# Designing a minibinder for a bacterial MerR-type protein

The target is a bacterial protein containing a MerR-type helix-turn-helix (HTH) domain.

Target sequence: MNTQYTITELAREFDVTPRAIRFYEDQGLLSPSREGSGGLRRVYSGRDRTRLKLTLRGKRLGFTLSEIRGLLDLYESPTDTVPQLNAFLATVTRHREVLERQLEDLNATLEDLAQYETQARALLEGGTRQPLRADEQADEKAAH

The starting design is a helical minibinder of 91 residues: PSEAERRAGYKQLMKLLQKQVDAIDDLKFAKEQAAKAGGSEKPMKEAEAQAAREQVIKELNKVLGFLKANPEFVDAKPAQEVIAEALRELQ

A model of the two together, with the target as the first chain:
């Protein structure tokens, strides 16, 4: 497997633009080396590839780039402090809870839409809609 | 020109060259996306590749203008390599 990557190779693999990859470098998430005349060519390591992969996953899970950088740096540096580990666990737990709530809301929405679709199909199969009577449409205008 | 003026000129040239390299990388990606696109997305991806090509031309003209105004850099190897790559990508 390759141990060095160009920006377009990474952009292709992860389906992101080169502009996004350069932005992640600017944010401290990636640290490519420089090669070629004048050091103009970026060369990404296997470590950079792994950090990009985890950055994109963290974004999908709702982490900010600052949170992602902190998590990646914690993983790669020696740390044994209880406060840092507790902050990491709290961040992961909070994001898990947010995602679980979003999933619950989406499922409830899909159930509601399925019910409305069933009702609409029944009305179309039953023929023409009866006009609403005026009293059934009762003045729903704001109270006077 | 003073030493500070020569350093500033070199830094400006390197900034222009980096923008040219970035534009070439953007064009390579846009061309790959256009080649992969099918159906209704293909005209949009081809337009994006054409816009990226126009950006490479724009950045190349900035590099060439700087070199014309600053002849001490005409034979700079990084500039020659970036210009050659830009010309290959325009084909």
């Amino acid at each position: 497997m390759n141990t060095q990557y160009t920006i377009t190779e990474l952009a292709r693999e992860f389906d992101v633009t080169p502009r996004a990859i350069r932005f992640y470098e600017d944010q401290g998430l990636l640290s490519p080396s420089r090669e070629g005349s004048g050091g103009l060519r970026r060369v990404y390591s296997g470590r950079d590839r792994t950090r990009l992969k985890l950055t994109l996953r963290g974004k999908r899970l709702g982490f900010t780039l600052s949170e992602i950088r902190g998590l990646l740096d914690l993983y790669e540096s020696p740390t044994d402090t209880v406060p840092q580990l507790n902050a990491f666990l709290a961040t992961v737990t909070r994001h898990r809870e947010v995602l679980e709530r979003q999933l619950e809301d989406l499922n409830a929405t899909l159930e509601d839409l399925a019910q409305y679709e069933t009702q609409a199909r029944a009305l179309l199969e039953g023929g023409t809609r009866q006009p609403l009577r005026a009293d059934e449409q009762a003045d729903e205008k704001a109270a006077h | 020109p003073s030493e500070a003026e020569r350093r500033a000129g070199y830094k400006q040239l390197m900034k222009l060259l980096q923008k040219q390299v970035d534009a070439i990388d953007d064009l390579k990606f846009a061309k790959e996306q256009a080649a992969k696109a099918g159906g209704s997305e293909k005209p949009m991806k081809e337009a994006e590749a054409q816009a990226a090509r126009e950006q490479v031309i724009k950045e190349l003209n900035k590099v060439l203008g700087f070199l014309k105004a600053n002849p001490e850099f005409v034979d700079a190897k990084p500039a020659q390599e970036v210009i050659a790559e830009a010309l290959r990508e325009l084909q």

The site on the target combines a helical surface, bearing R12, R19 and R22, with a loop running from S37 to L40. Binder helix 1 lies across this surface, while helix 3 meets the loop. All structures and outcomes described here are computed predictions that have not been checked by experiment.

Each step applies its edits to the best binder so far, called the current lead.

## The edges of the interface

Step 1. Can I order Q33K, Q50E and V74I without worrying about losing binding?

Result: Yes, binding is predicted to improve greatly. On binder helix 1, Q33 has no lasting partner, whereas K33 forms a salt bridge with target D15. Binder positions 50 and 74 make no stable contact before or after, and packing against target L40 shifts from binder M14 to Q18. The new charge pair is a tempting explanation, but the edits arrive together and none can claim the gain. All three carry forward in the new lead.

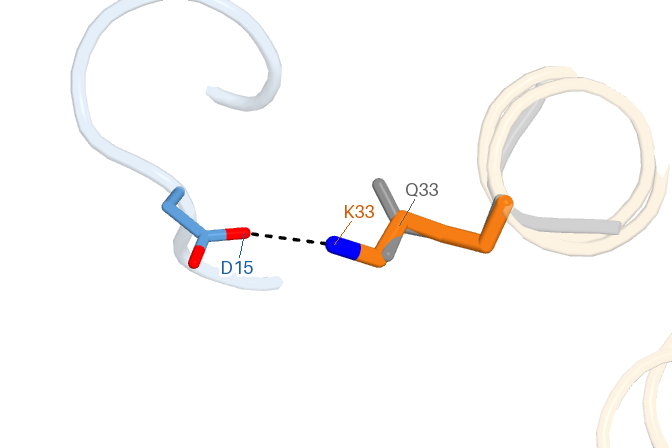
Q33K beside target D15, with the old side chain in gray, the new one in orange and the target residue in blue. Throughout, dashed lines are the polar contacts of just the one model drawn; some don't hold up in repeat predictions, and the text doesn't count them.

Step 2. Does the L17Y, P78N, E81Y variant weaken or strengthen association with the target?

Result: It is predicted to weaken it sharply. Binder Y17 still rests on target L40, N78 hydrogen-bonds to target S37 and the G38 backbone, and Y81 trades a hydrogen bond to target S37 for packing. These contacts do not explain the loss, though proline's rigidity may matter at position 78.

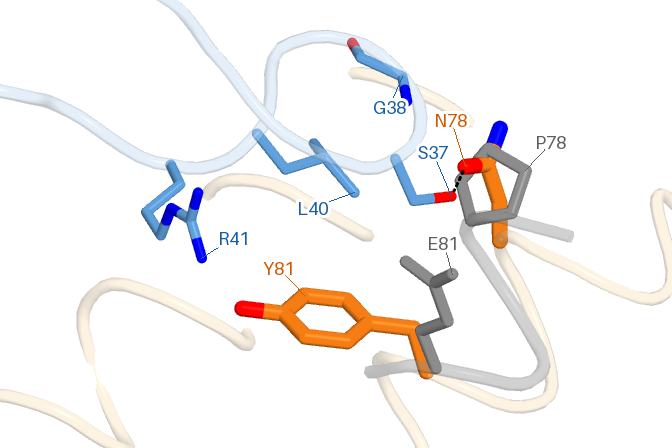
P78N and E81Y with target S37, G38, L40 and R41.

## The middle of helix 1

Step 3. How do D22E and F29H change affinity for the target?

Result: They probably lower it greatly, and no reliable bound arrangement is predicted. In the current lead, D22 forms salt bridges with target R22 and R42, while F29 covers target A11, V16, T17 and P18. Glutamate keeps the charge but may reach too far, and histidine brings polarity to a largely nonpolar patch.

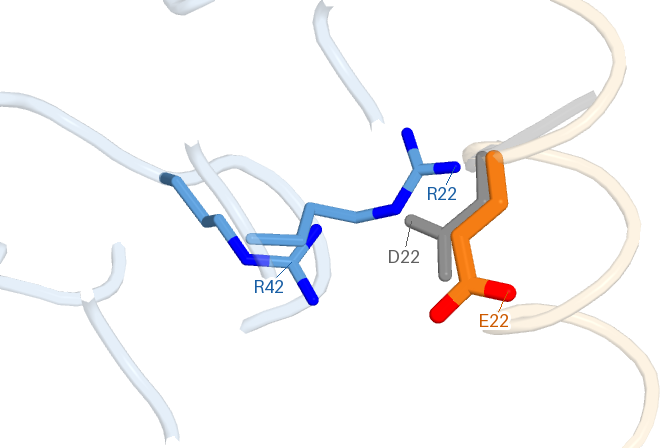
D22E overlaid on the lead's pose, with target R22 and R42.

Step 4. Can I order D25E, I74R and L87I and expect to keep binding?

Result: No, predicted binding drops steeply, and the binder's placement becomes uncertain. Of the three original residues, only D25 is in steady contact, against target I7 and T8. A longer side chain may fit poorly there, or the other edits may disturb the binder's own fold.

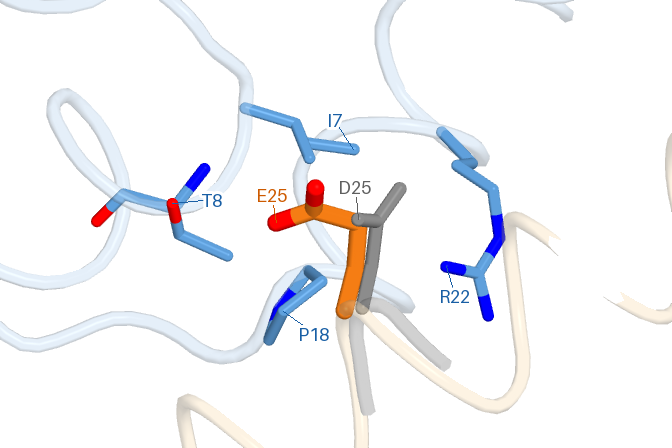
D25E overlaid on the lead's pose, with target I7, T8, P18 and R22.

Step 5. Does pairing L17F with D26S weaken or strengthen the association?

Result: It weakens the modelled association severely, leaving no dependable complex. Binder D26 normally pairs with target R19 and R22, whose charge a short, neutral serine cannot balance. Phenylalanine also adds bulk where binder L17 meets target L40, so either edit could contribute.

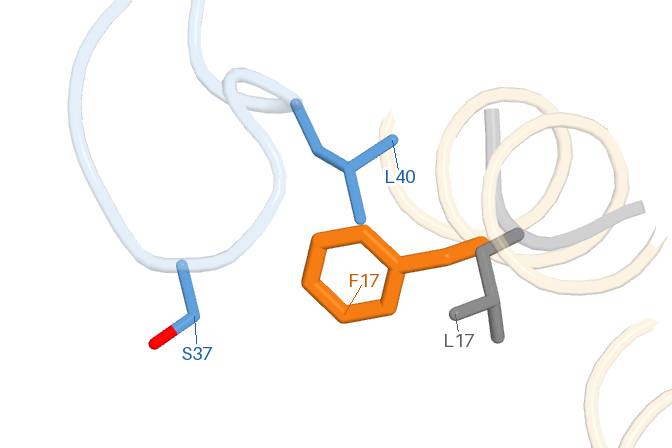
L17F overlaid on the lead's pose, with target S37 and L40.

Step 6. How do D25G, D26E and F29V change affinity?

Result: Predicted affinity falls a long way, with no clear binding position. Glycine removes the side chain lying against target I7 and T8 and may loosen the helix. Glutamate moves the charge facing target R19 and R22, and valine offers much less surface than phenylalanine.

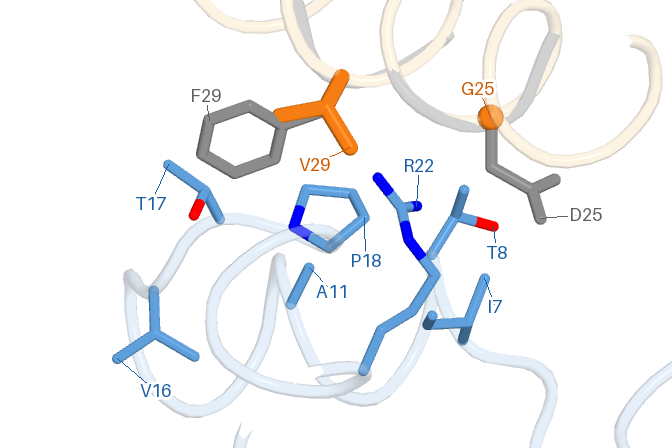
F29V and D25G on the lead's pose, near target I7, T8, A11, V16 and P18.

Step 7. Is it safe for binding to order Q18I, D22Q and K28Y?

Result: No, binding is expected to fall sharply, and the complex cannot be modelled reliably. Binder Q18 hydrogen-bonds to target R34 and the L40 backbone, which an isoleucine side chain cannot do. D22Q removes the charge facing target R22 and R42, and K28Y puts a bulky ring by target T8.

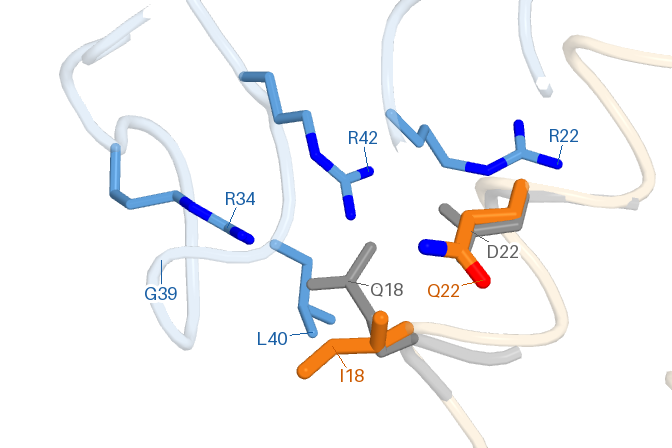
Q18I and D22Q on the lead's pose, near target R22, R34, L40 and R42.

Step 8. Does the F29L, K77L variant loosen or tighten the association?

Result: It is predicted to loosen it considerably. Binder L29 keeps target A11 and P18 and reaches R12, but loses V16 and T17. Binder position 77 only grazes target S37 with either side chain. The contacts suggest that a broad, flat ring covers the nonpolar patch better than a branched chain.

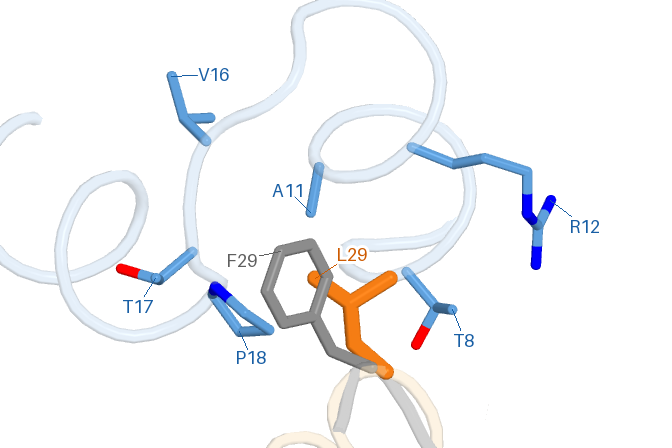
F29L with target T8, A11, R12, V16, T17 and P18.

Step 9. What do V21K, D22Y and K77E do to affinity?

Result: They lower computed affinity greatly, and no trustworthy pose emerges. Tyrosine cannot replace the salt bridges of binder D22, and lysine at 21 brings positive charge toward an arginine-rich surface. In the current lead, V21 and K77 only brush target L40 and S37, respectively.

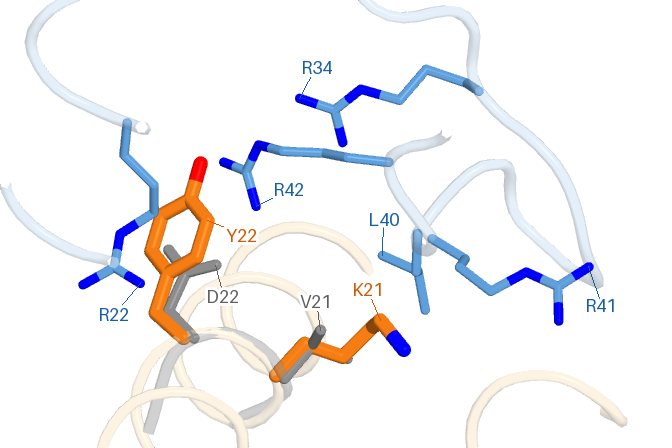
D22Y and V21K on the lead's pose, near target R22, R34, L40, R41 and R42.

Step 10. Can I order D25Y, K28T and P78S without risking binding?

Result: No, a large loss is predicted, with the binder's position unresolved. All three original residues provide packing: D25 against target I7 and T8, K28 against T8, and P78 against S37 and G38. Changing their shapes together plausibly spoils the fit on both helices.

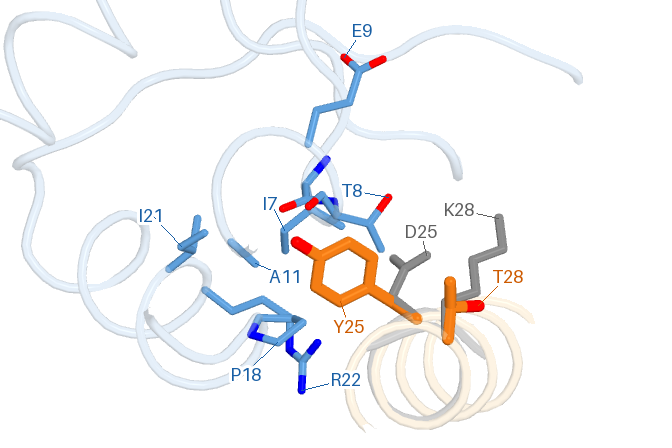
D25Y and K28T on the lead's pose, near target I7, T8, A11, P18 and R22.

## Around target S37 and D15

Step 11. Does the K77L, E81H variant weaken or strengthen the association?

Result: It is predicted to do neither, and the current lead stays. Binder E81's hydrogen bond to target S37 gives way to a glancing contact, so that bond appears dispensable. Binder L77 remains marginal, and its tolerance here points toward F29L as the likelier cause of the loss in step 8.

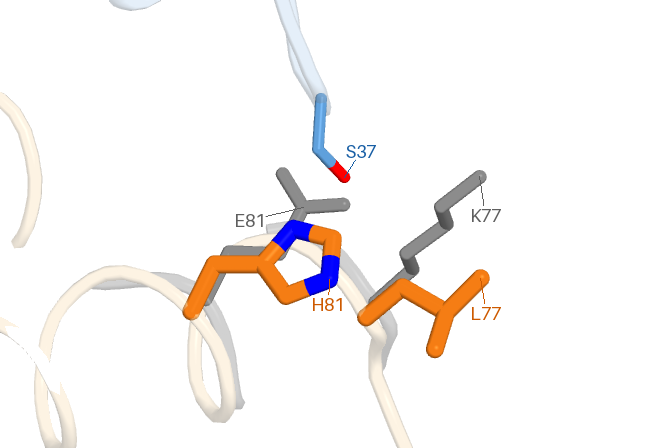
E81H and K77L with target S37.

Step 12. How do K33H and K77H change affinity?

Result: They leave predicted affinity about the same, and neither is kept. Binder H33 replaces the salt bridge to target D15 with a hydrogen bond, while H77 skims target S37 as lysine does. A full positive charge seems unnecessary at position 33.

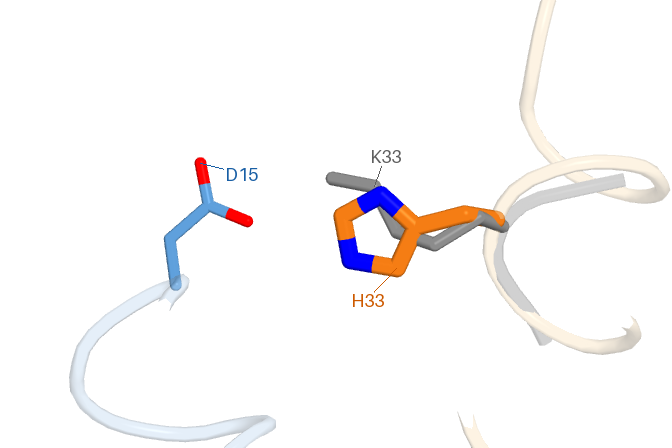
K33H with target D15.

Step 13. Can I order D22Y, D25V and F29M without worrying about binding?

Result: No, modelled binding drops heavily, and no convincing complex forms. The edits remove the binder's charge facing target R22 and R42, put a branched side chain by target I7 and T8, and replace the aromatic ring with a flexible chain. Their shares of the loss cannot be separated.

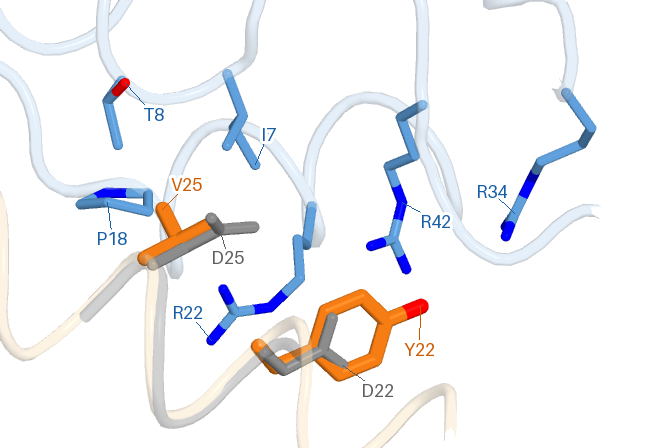
D22Y and D25V on the lead's pose, near target I7, T8, R22 and R42.

Step 14. Does combining K33Q, K77H and E81Y weaken or strengthen the association?

Result: It does neither in the prediction, so the current lead stands. Binder Q33 hardly reaches target D15, Y81 rests against target S37, and H77 stays peripheral. Binder K28 also comes near the like-charged target R41. Losing the salt bridge at position 33 has little apparent cost here, which cautions against crediting it alone for step 1.

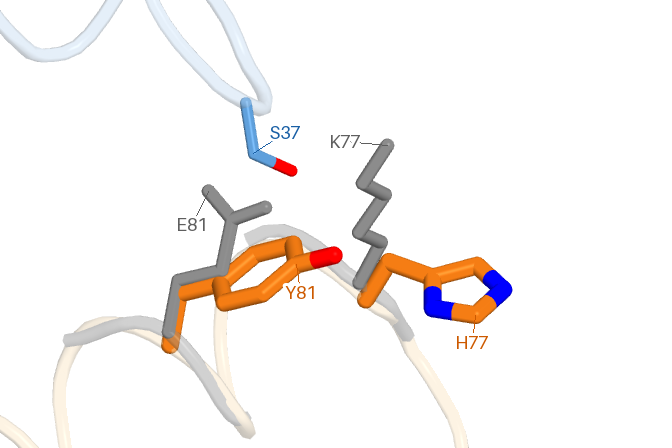
E81Y and K77H with target S37.

Step 15. How do K77E and I83K change affinity?

Result: They raise predicted affinity, and both carry forward in the new lead. Binder E77 settles against target S37, while E81 loses its hydrogen bond to that serine. Binder position 83 has no lasting target contact either way. An acid may suit this positively charged site, but neither edit is tested alone.

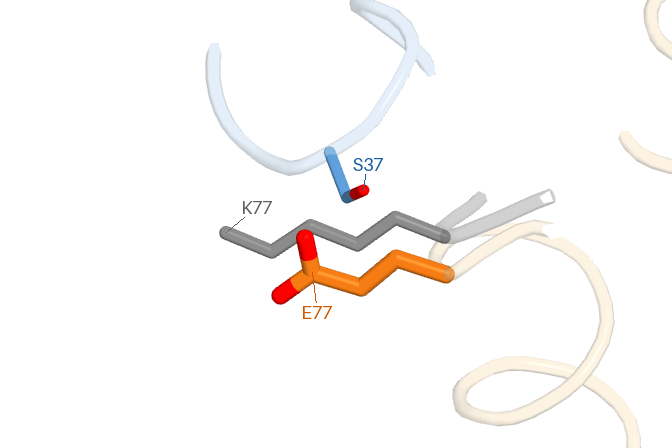
K77E with target S37.

## Facing the target's arginines

Step 16. Can I order D22Y, M44K and V82I and count on keeping binding?

Result: No, binding is predicted to drop. Binder Y22 still leans on target R22, but the salt bridges to R22 and R42 are gone. Binder K44 has no steady partner, I82 lightly touches target L40 and R41, and E81 regains its bond to target S37. The missing charge pairs are the likeliest cause.

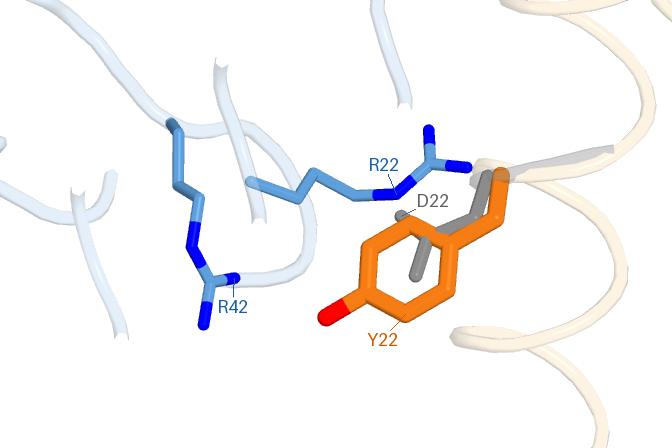
D22Y with target R22 and R42.

Step 17. Does the D26V, P78S variant weaken or strengthen the association?

Result: It weakens the computed association drastically, leaving the pose in doubt. Valine cannot pair with target R19 and R22, and serine lacks the proline ring that sits against target S37 and G38. Either loss could matter.

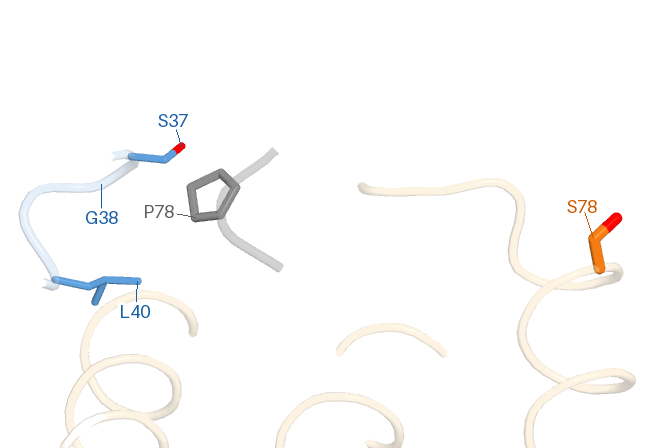
P78S overlaid on the lead's pose, with target S37, G38 and L40.

Step 18. How do D25P, F29V and K33R affect affinity?

Result: Expected affinity is far lower, with no reliable placement. In the current lead, D25 adds a salt bridge with target R41 to its packing. Proline removes that charge and tends to distort helices, while valine shrinks the side chain at 29. Arginine could in principle still pair with target D15.

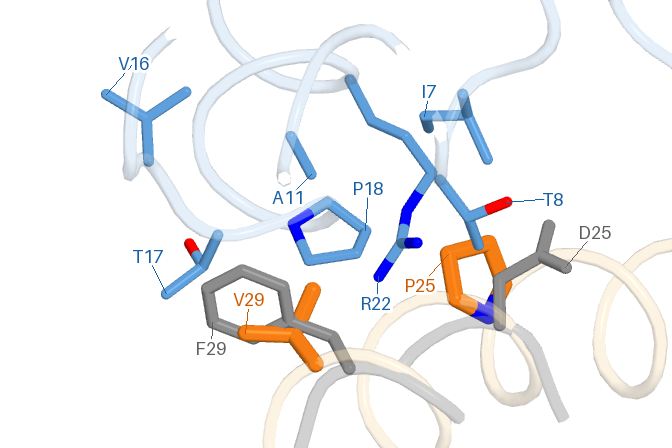
F29V and D25P on the lead's pose, near target I7, T8, A11, V16 and P18.

Step 19. Can I order Q18R, D25A and P78V without giving up binding?

Result: No, predicted binding falls steeply, and the bound geometry is unclear. Arginine at binder position 18 may repel target R34, alanine cannot pair with target R41, and valine alters the packing against target S37 and G38.

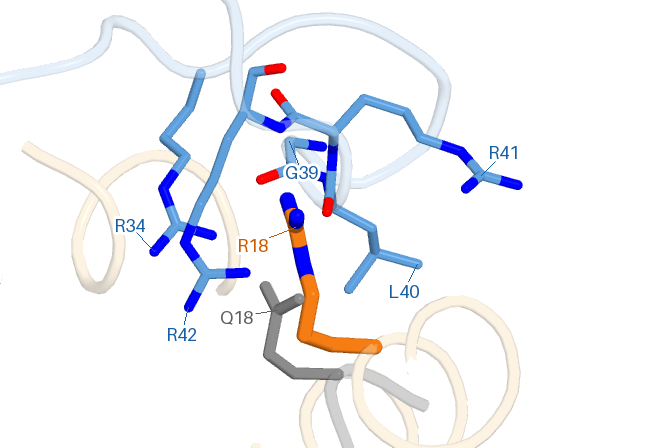
Q18R on the lead's pose, near target R34, G39, L40, R41 and R42.

## The interface as a whole

The best design comes from step 15. It carries Q33K, Q50E, V74I, K77E and I83K, and is predicted to bind far better than the start.

Final sequence: PSEAERRAGYKQLMKLLQKQVDAIDDLKFAKEKAAKAGGSEKPMKEAEAEAAREQVIKELNKVLGFLKANPEFIDAEPAQEVKAEALRELQ

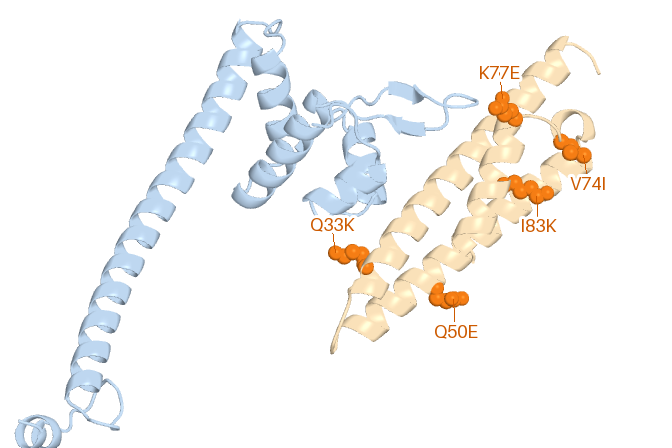
The final complex, with the target in pale blue, the binder in pale orange and side chains that differ from the start as orange spheres.

The predictions favor an acidic binder face matched to the target's arginines. Binder D22 pairs with target R22 and R42, D26 with R19 and R22, D25 and E85 with R41, and E32 with R12. They also favor phenylalanine at binder position 29, covering target A11, V16, T17 and P18. Along the target's loop, the binder offers nonpolar L17, hydrogen-bonding Q18 and rigid P78. Because the edits come in groups, these preferences are inferences.

The rim looks more forgiving. Binder position 33 accepts lysine, histidine or glutamine, and positions 77 and 81 take varied side chains, with glutamate at both in the best design.

The predictions argue against replacing the binder's aspartates at 22, 25 and 26, even with glutamate, and against giving up Q18, F29 or P78, since every variant that does so fares worse. They favor keeping helix 1 free of new prolines, glycines and positive charges aimed at the target's arginines, and exploring at the rim.